# Replacements in a minibinder against a HutD-family protein

The target is a HutD-family protein from Alphaproteobacteria, or possibly one domain of it.

Target sequence: MQVLRAALRVAAPWKNGGGVTREIAASPPGAGFDDFRWRVSMAEVRSDGPFSLFPEVDRILAVIEGRLALSVAGGGAFDLSPASPPAAFPGDAAATGRLLEGPVLDLNVMTRRGDVTGALERLEIHQPLVLRPFAGERVVVAASGPLLAVSGGPPISLARFDALLLEPGETATLEAARPATAYLAVFR

Starting minibinder: MKLKGYSLEDLKAIAKAYGMLIHEYDGIYYLVPEDAGILEFDPKDKDFLDKLAEAIEKEVDEYDKRQ

Predicted starting complex, target first:
Amino acid sequence: MQVLRAALRVAAPWKNGGGVTREIAASPPGAGFDDFRWRVSMAEVRSDGPFSLFPEVDRILAVIEGRLALSVAGGGAFDLSPASPPAAFPGDAAATGRLLEGPVLDLNVMTRRGDVTGALERLEIHQPLVLRPFAGERVVVAASGPLLAVSGGPPISLARFDALLLEPGETATLEAARPATAYLAVFR
Amino acid sequence: MKLKGYSLEDLKAIAKAYGMLIHEYDGIYYLVPEDAGILEFDPKDKDFLDKLAEAIEKEVDEYDKRQ
Repeated sequence: MQVLRAALRVAAPWKNGGGVTREIAASPPGAGFDDFRWRVSMAEVRSDGPFSLFPEVDRILAVIEGRLALSVAGGGAFDLSPASPPAAFPGDAAATGRLLEGPVLDLNVMTRRGDVTGALERLEIHQPLVLRPFAGERVVVAASGPLLAVSGGPPISLARFDALLLEPGETATLEAARPATAYLAVFR
Repeated sequence: MKLKGYSLEDLKAIAKAYGMLIHEYDGIYYLVPEDAGILEFDPKDKDFLDKLAEAIEKEVDEYDKRQ
């Protein structure tokens, strides 16, 4: 189990000045856009515009803050907010975003098509939530505020936007003093 | 708020009301403040409850300053 601190992430400003991306985790470690199996990132989106194209990549996008109208060529239109489900779309389909309520903070999950299947779920934490053993890798992101993670040892405190990488077979219980949200990315 | 003399169970309830958690592992108690971080308290310390209470009081005072 690996703790991924938000404060240690490297900001990658967009060339067009329309936002900033911070990678949370990628597999294998240190993989780039040409050789990742999966990648989780967080982005601040400050302007309307097209999304980058990623050949043979599937994407899942969640909005943590703000509201985003996402249009995908040949597919859906999505109205994304903290209350809506994450949107799944092909990373090699043309997609555009329009900011409806100021800047957007999003969580982005990418998987190499045919190699890895991903899923992204918003967790509502009102009571201790057990992440049972699972055969694949998982990433948990604290979204609304701090979480406590408990797994067979001293508890781990997660600040907002800190993450946990769970290896296959690992377990954790997530706790919060007040109702909280997190995102769970699952890779198969 | 003065919390010296409160039982461990009362301190847990008070901490939770102020957005904190108290967790126990292998005989050690952990206070998790609302803004993250973690403090350890050993019940073998003769001042265990007093130290735990003082830590909670500090967080409550900081919370009240933000209101």

Every structure and outcome described here is a computed prediction, and none has been measured experimentally.

## Round 1: L21H and Y25A

With L21H and Y25A, the binder is predicted to bind far more weakly than the starting design, which remains the parent sequence, the best so far and the basis for the next round.

Both positions lie on the binder's first strand. Leu21 rests against the target's Leu148, Glu175, Ala176 and Ala177, while Tyr25 lies along the target loop of Gly152, Gly153 and Pro154 and hydrogen bonds to the Gly152 backbone. The variant cannot be placed on the target with any confidence, so its contacts are unknown. A polar histidine probably suits the leucine's largely nonpolar site poorly, and alanine is too small to cover the loop, but we cannot separate the two effects.

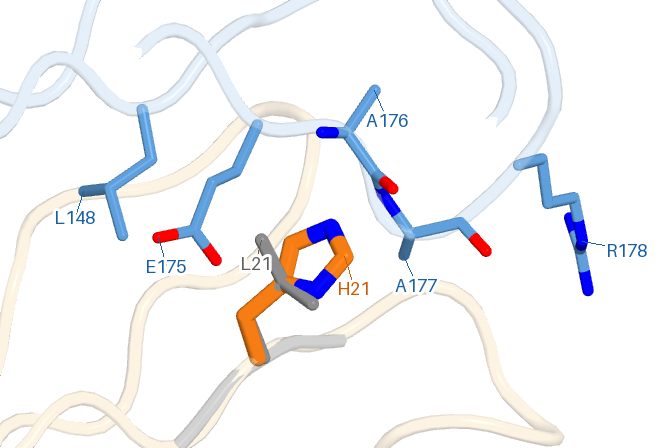
L21H, laid onto the parent's pose beside target Leu148, Glu175, Ala176, Ala177 and Arg178, with the old side chain in gray, the new one in orange and the target's residues in blue. Each close-up shows one of several predicted models, with close polar atoms joined by dashes; the text follows the consensus of the predictions, so the two can differ.

## Round 2: P33L

P33L is predicted to stabilize the complex, and this variant becomes the parent sequence.

Neither proline nor leucine at this position on the binder's second strand keeps a steady hold on the target. The differences appear elsewhere: binder Lys16 now leans on target Ala177, and binder Ile38 moves from target Pro155 to Ser157. Proline restricts the backbone and lacks an amide hydrogen, so removing it may let the strand settle differently, though the contacts do not establish this.

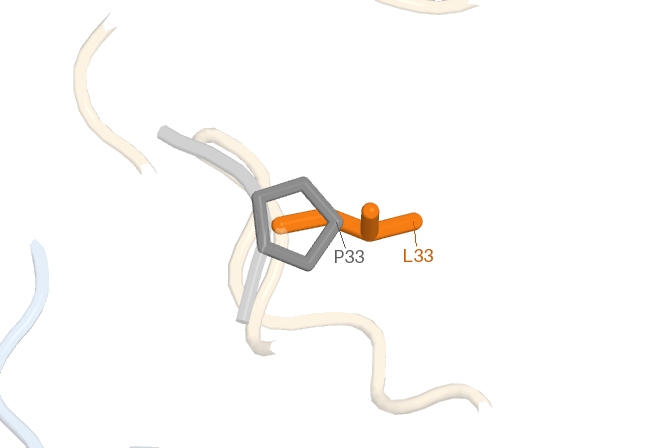
P33L, with no target residue near enough to be drawn.

## Round 3: Y25W and V32I

Together, Y25W and V32I give a binder that is predicted to bind more tightly, and both are carried forward.

Trp25 covers the same target residues as the tyrosine, Gly152, Gly153 and Pro154, but gives up the hydrogen bond to Gly152. On the binder's second strand, Ile32 meets target Leu148 just as valine did. Glycines leave their backbone exposed, offering a flat surface that suits a broad indole ring, and isoleucine brings an extra carbon to a hydrophobic partner. Either could account for the gain.

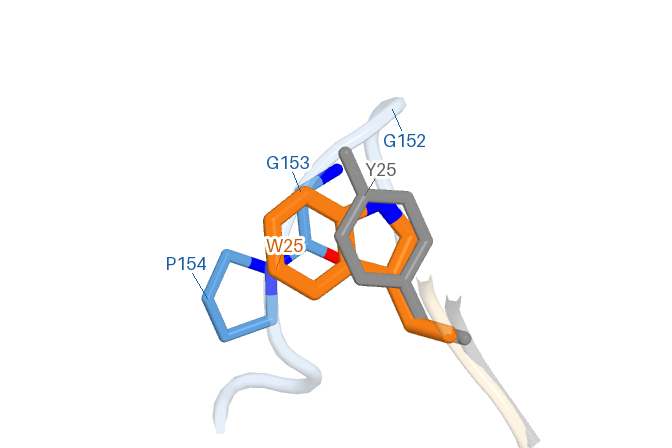
Y25W beside target Gly152, Gly153 and Pro154.

## Round 4: L21V and W25Y

The pairing of L21V and W25Y is predicted to destabilize the complex severely, so the parent sequence stands.

Binder Tyr25 recovers its hydrogen bond to the target's Gly152 backbone and lies along the loop as before. Val21, however, reaches only target Ala177, having lost Leu148, Glu175 and Ala176. Since tyrosine served in earlier parent sequences, the shorter, branched valine is the likelier cause, although giving up tryptophan may contribute.

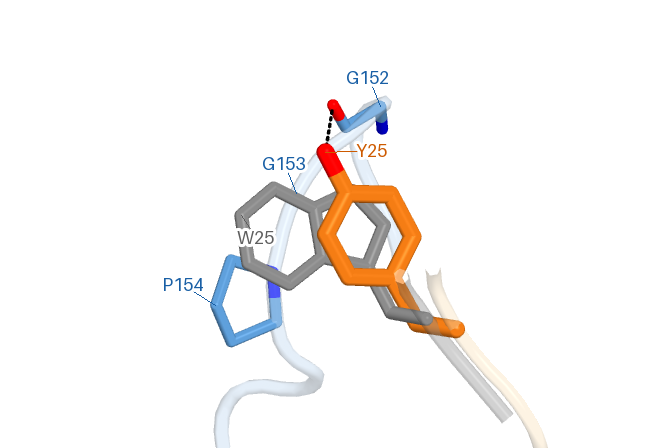
W25Y beside target Gly152, Gly153 and Pro154.

## Round 5: E34P and I38M

Tighter binding is predicted for E34P with I38M, and the pair enters the parent sequence.

In a binder loop, Glu34 had formed a salt bridge with target Arg178, whereas Pro34 only grazes target Pro146. On the third strand, Met38 lies against target Pro155, where the isoleucine had been touching Ser157. Elsewhere, binder Ala17 shows the backbone hydrogen bond to Arg178 also seen in the starting design, Trp25 hydrogen bonds to the backbone of target Gly153, and Ala36 meets Pro146.

The salt bridge is evidently dispensable in this setting. Proline may steady the loop, and flexible methionine may fit well against the Pro155 ring, but neither replacement is tested alone.

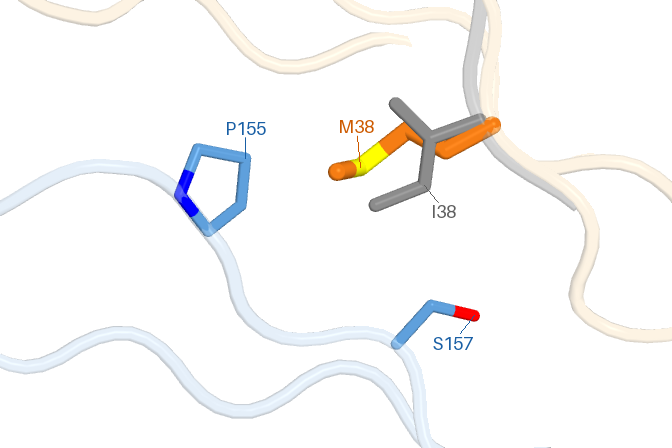
I38M beside target Pro155 and Ser157.

## Round 6: K16R, F48W, A55V and V60A

The combination of K16R, F48W, A55V and V60A is predicted to stabilize the complex, and all four are kept.

On the binder's first helix, Lys16 simply rested on target Ala177. Arg16 keeps that contact and adds a salt bridge to Glu175 and a hydrogen bond to the Ala176 backbone. Its guanidinium group can donate hydrogen bonds in several directions, which suits a carboxylate next to an exposed backbone. Positions 48, 55 and 60, on the binder's second helix, make no lasting target contact before or after. Arginine is the most visible explanation, but the others could help through the binder's own fold.

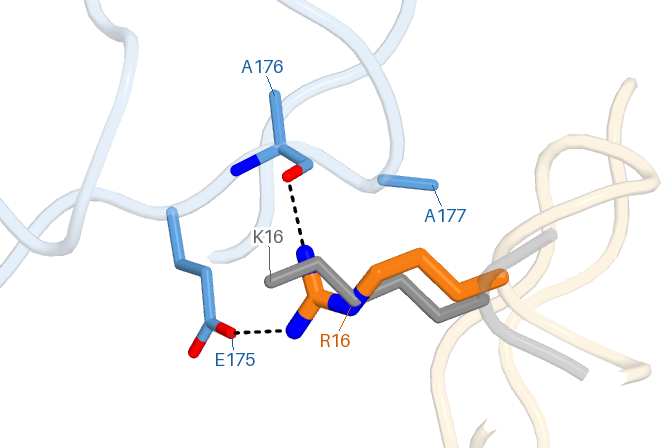
K16R beside target Glu175, Ala176 and Ala177.

## Round 7: L8I and K46P

L8I and K46P leave predicted binding about the same, and neither is adopted.

Binder position 8 is in the first helix and position 46 is in a loop. Neither engages the target steadily with either side chain, which fits the lack of effect.

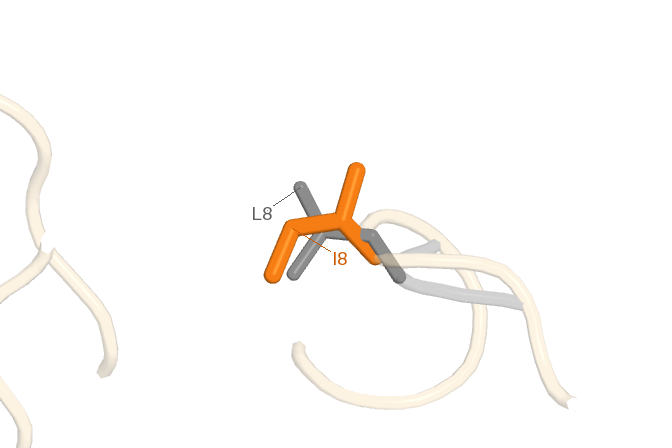
L8I, with no target residue within drawing range.

## Round 8: K46P and D47E

Combining K46P with D47E makes no appreciable difference to the predicted stability of the complex, so the parent sequence is retained.

These neighbors in a binder loop have no consistent target partner in either form. The loop appears to tolerate both a proline and a slightly longer acidic side chain.

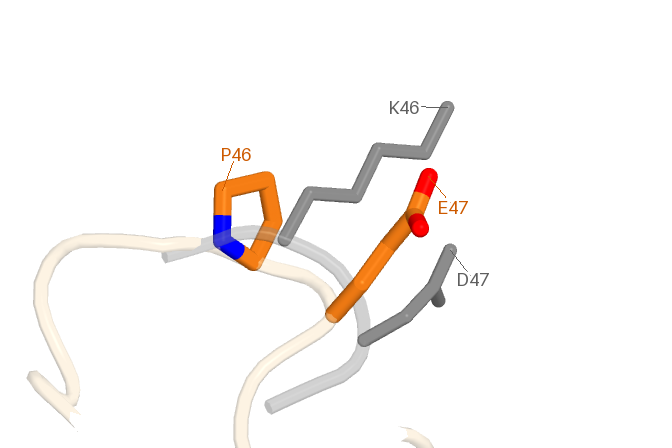
K46P and D47E, with no target residue close enough to show.

## Round 9: A17F

With A17F, the binder is predicted to bind about as tightly as before, and alanine stays.

This residue on the binder's first helix hydrogen bonds to target Arg178 through its backbone, which phenylalanine does equally well. The ring finds no steady target partner of its own. Binder Tyr63 does come to rest against Arg178, but with no evident benefit.

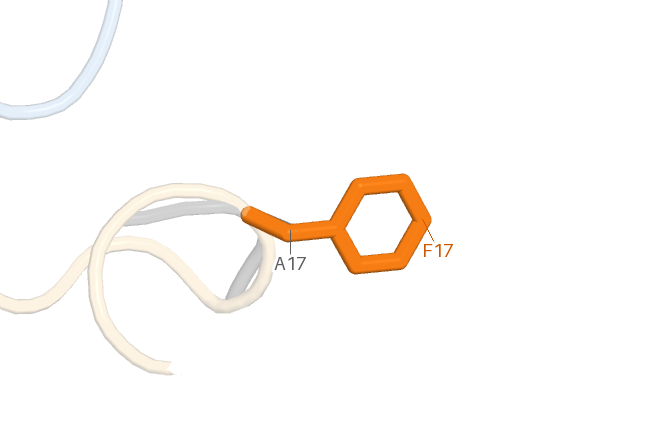
A17F, shown without any target residue.

## Round 10: L8I and D35N

The predicted complex is essentially as stable with L8I and D35N as without them, and the parent sequence is unchanged.

Binder position 8 again has no steady contact. Position 35 lies in a loop between binder residues that touch the target, yet neither aspartate nor asparagine engages it, so the negative charge here seems to matter little.

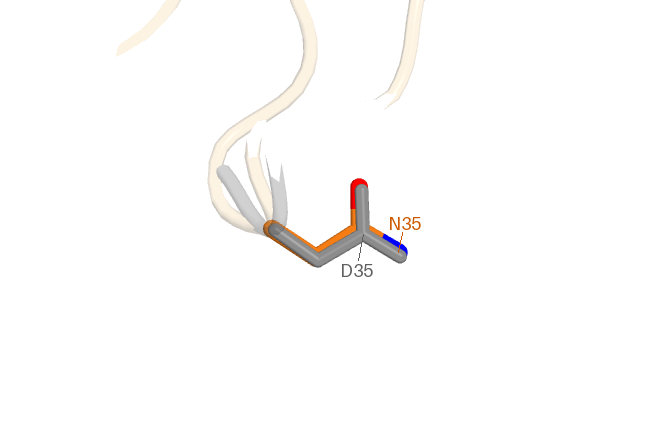
D35N, with no target residue near enough to appear.

## Round 11: Y6A and A13K

Y6A with A13K has little effect on predicted binding, and both are set aside.

Binder position 6, in a loop, and position 13, in the first helix, have no persistent target contact before or after replacement. Binder Tyr63 again settles against target Arg178, and again the outcome does not follow it.

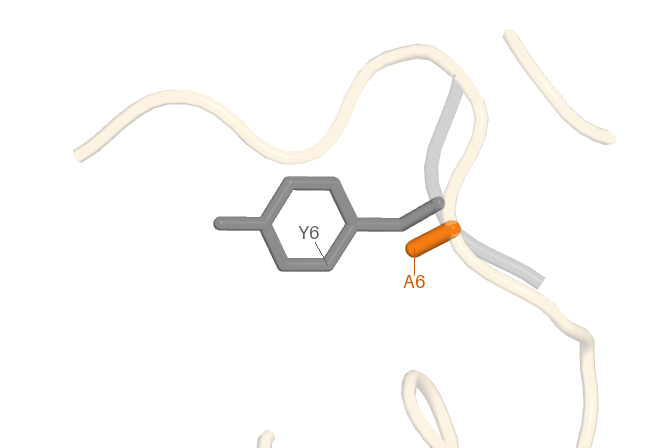
Y6A, with no target residue in range.

## Round 12: A13K and K46P

A13K and K46P together are predicted to leave the stability of the complex much as it was, so the parent sequence continues.

In effect, a positive charge moves from a binder loop to the first helix, and it finds no regular target partner at either site. This agrees with the earlier rounds containing these replacements.

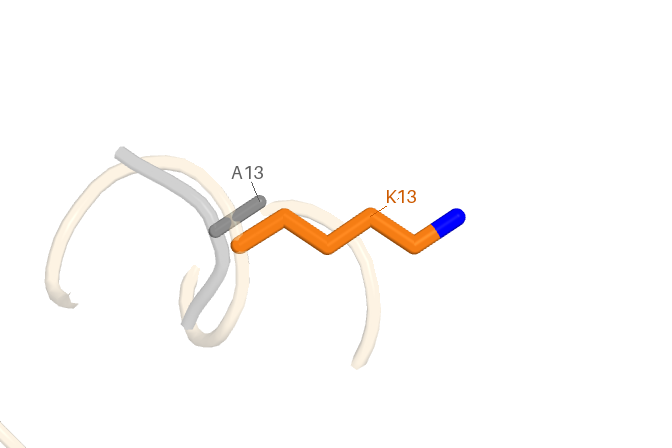
A13K, with no target residue close enough to be included.

## Round 13: M20Q, L21M, H23F and M38Y

The variant carrying M20Q, L21M, H23F and M38Y is predicted to bind much more weakly and is discarded.

In the parent sequence, the binder's loop residue Met20 only brushes target Ala177, but the others are well engaged. Leu21 sits on target Leu148 and Glu175 through Ala177, His23 on Leu148, Val150 and Pro155, and Met38 on Pro155. The variant has no reliable pose from which to read new contacts. Larger rings at both 23 and 38 might crowd Pro155, and methionine may fill the leucine's site less well, but no single replacement can be blamed.

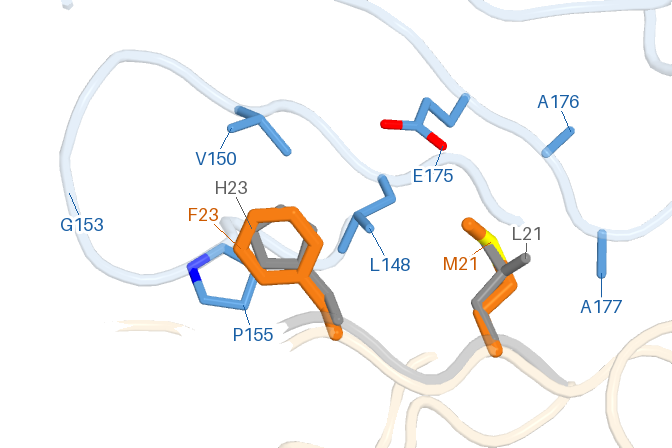
L21M and H23F beside target Leu148, Val150, Gly153, Pro155, Glu175, Ala176 and Ala177.

## Round 14: G19Y and W25L

A large destabilization of the complex is predicted for G19Y with W25L, and neither is kept.

In a binder loop, Gly19 lightly touched target Ala177 and Arg178, while Tyr19 presses on Arg178. Leu25 loses the tryptophan's hydrogen bond and its cover of target Gly153 and Pro154, touching Pro155 instead. The disturbance spreads: binder Leu21 loses Ala176, His23 loses Pro155, and Arg16 trades its packing on Ala177 for a hydrogen bond to that residue's backbone.

Leucine offers neither a flat ring nor a side-chain hydrogen bond donor, which probably matters on this target loop. Replacing glycine could also strain the binder's own loop.

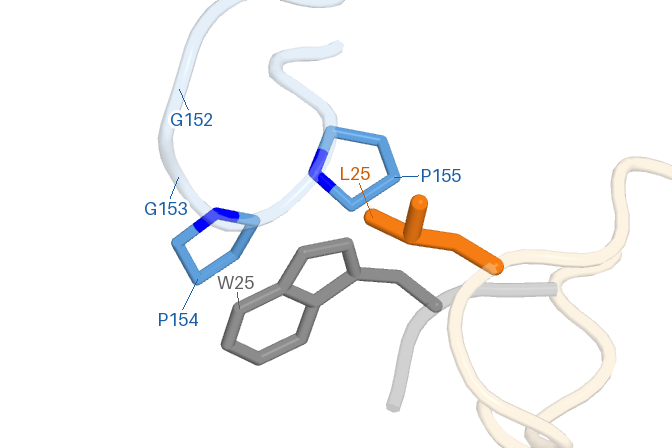
W25L beside target Gly152, Gly153, Pro154 and Pro155.

## Round 15: R16N and P34I

R16N and P34I are predicted to weaken binding, so the parent sequence is kept.

Binder Asn16 only skims target Ala177 and Arg178, and both the salt bridge to Glu175 and the hydrogen bond to Ala176 disappear. Ile34 grazes target Pro146 much as proline did, but binder Ala36 loses its contact there. Short, neutral asparagine plausibly costs the most, in keeping with round 6, although the loop replacement may share responsibility.

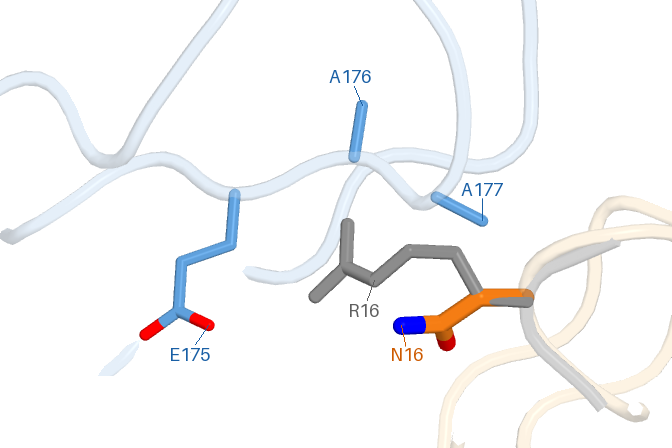
R16N beside target Glu175, Ala176 and Ala177.

## The final design

The best design overall comes from round 6 and carries K16R, Y25W, V32I, P33L, E34P, I38M, F48W, A55V and V60A. Its interface is modelled with confidence, and it is predicted to bind far more tightly than the starting design.

Final sequence: MKLKGYSLEDLKAIARAYGMLIHEWDGIYYLILPDAGMLEFDPKDKDWLDKLAEVIEKEADEYDKRQ

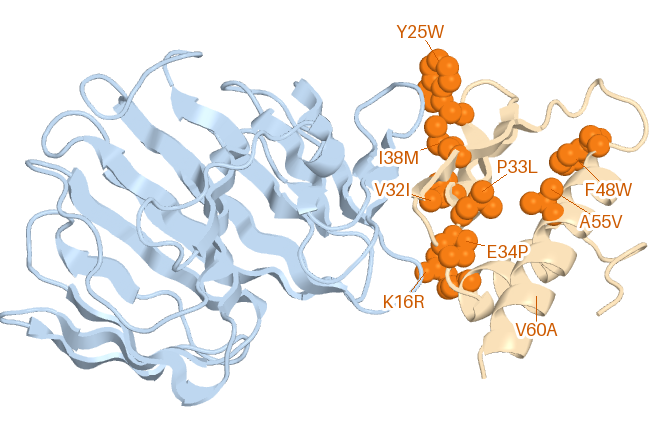
The whole final complex, with the target in pale blue, the binder in pale orange and the side chains that differ from the start as orange spheres.

## What this target wants from a binder

The predictions favor close, largely nonpolar packing over the target's Leu148, Val150 and Pro155. Binder Leu21, His23 and Ile32 gather around Leu148, with His23 also reaching Val150 and joining Tyr30 and Met38 on Pro155. Leucine looks the safest choice at 21: every variant that replaces it is predicted to bind far more weakly, though each carries other replacements too.

At binder position 25, the predictions favor a broad aromatic side chain that can lie on the target's glycine-rich loop and hydrogen bond to its backbone, with tryptophan in the best design. At 16 they favor a long, positive side chain, arginine, reaching target Glu175 and Ala176. Backbone hydrogen bonds from binder Ala17 to target Arg178 and from Ala36 to Ser157 complete the interface, with Ala36 also resting on Pro146 and Ala159. Leucine is preferred to proline at binder position 33, apparently for indirect reasons.

The predictions argue against shortening the side chains at binder positions 16 and 21, removing the ring at 25, or remodelling several central contacts at once, and they give reason for caution about bulk at 19. Extra packing on target Arg178 brings no predicted gain, and neither do the replacements tried at binder positions 6, 8, 13, 35, 46 and 47, which have no steady contact with the target.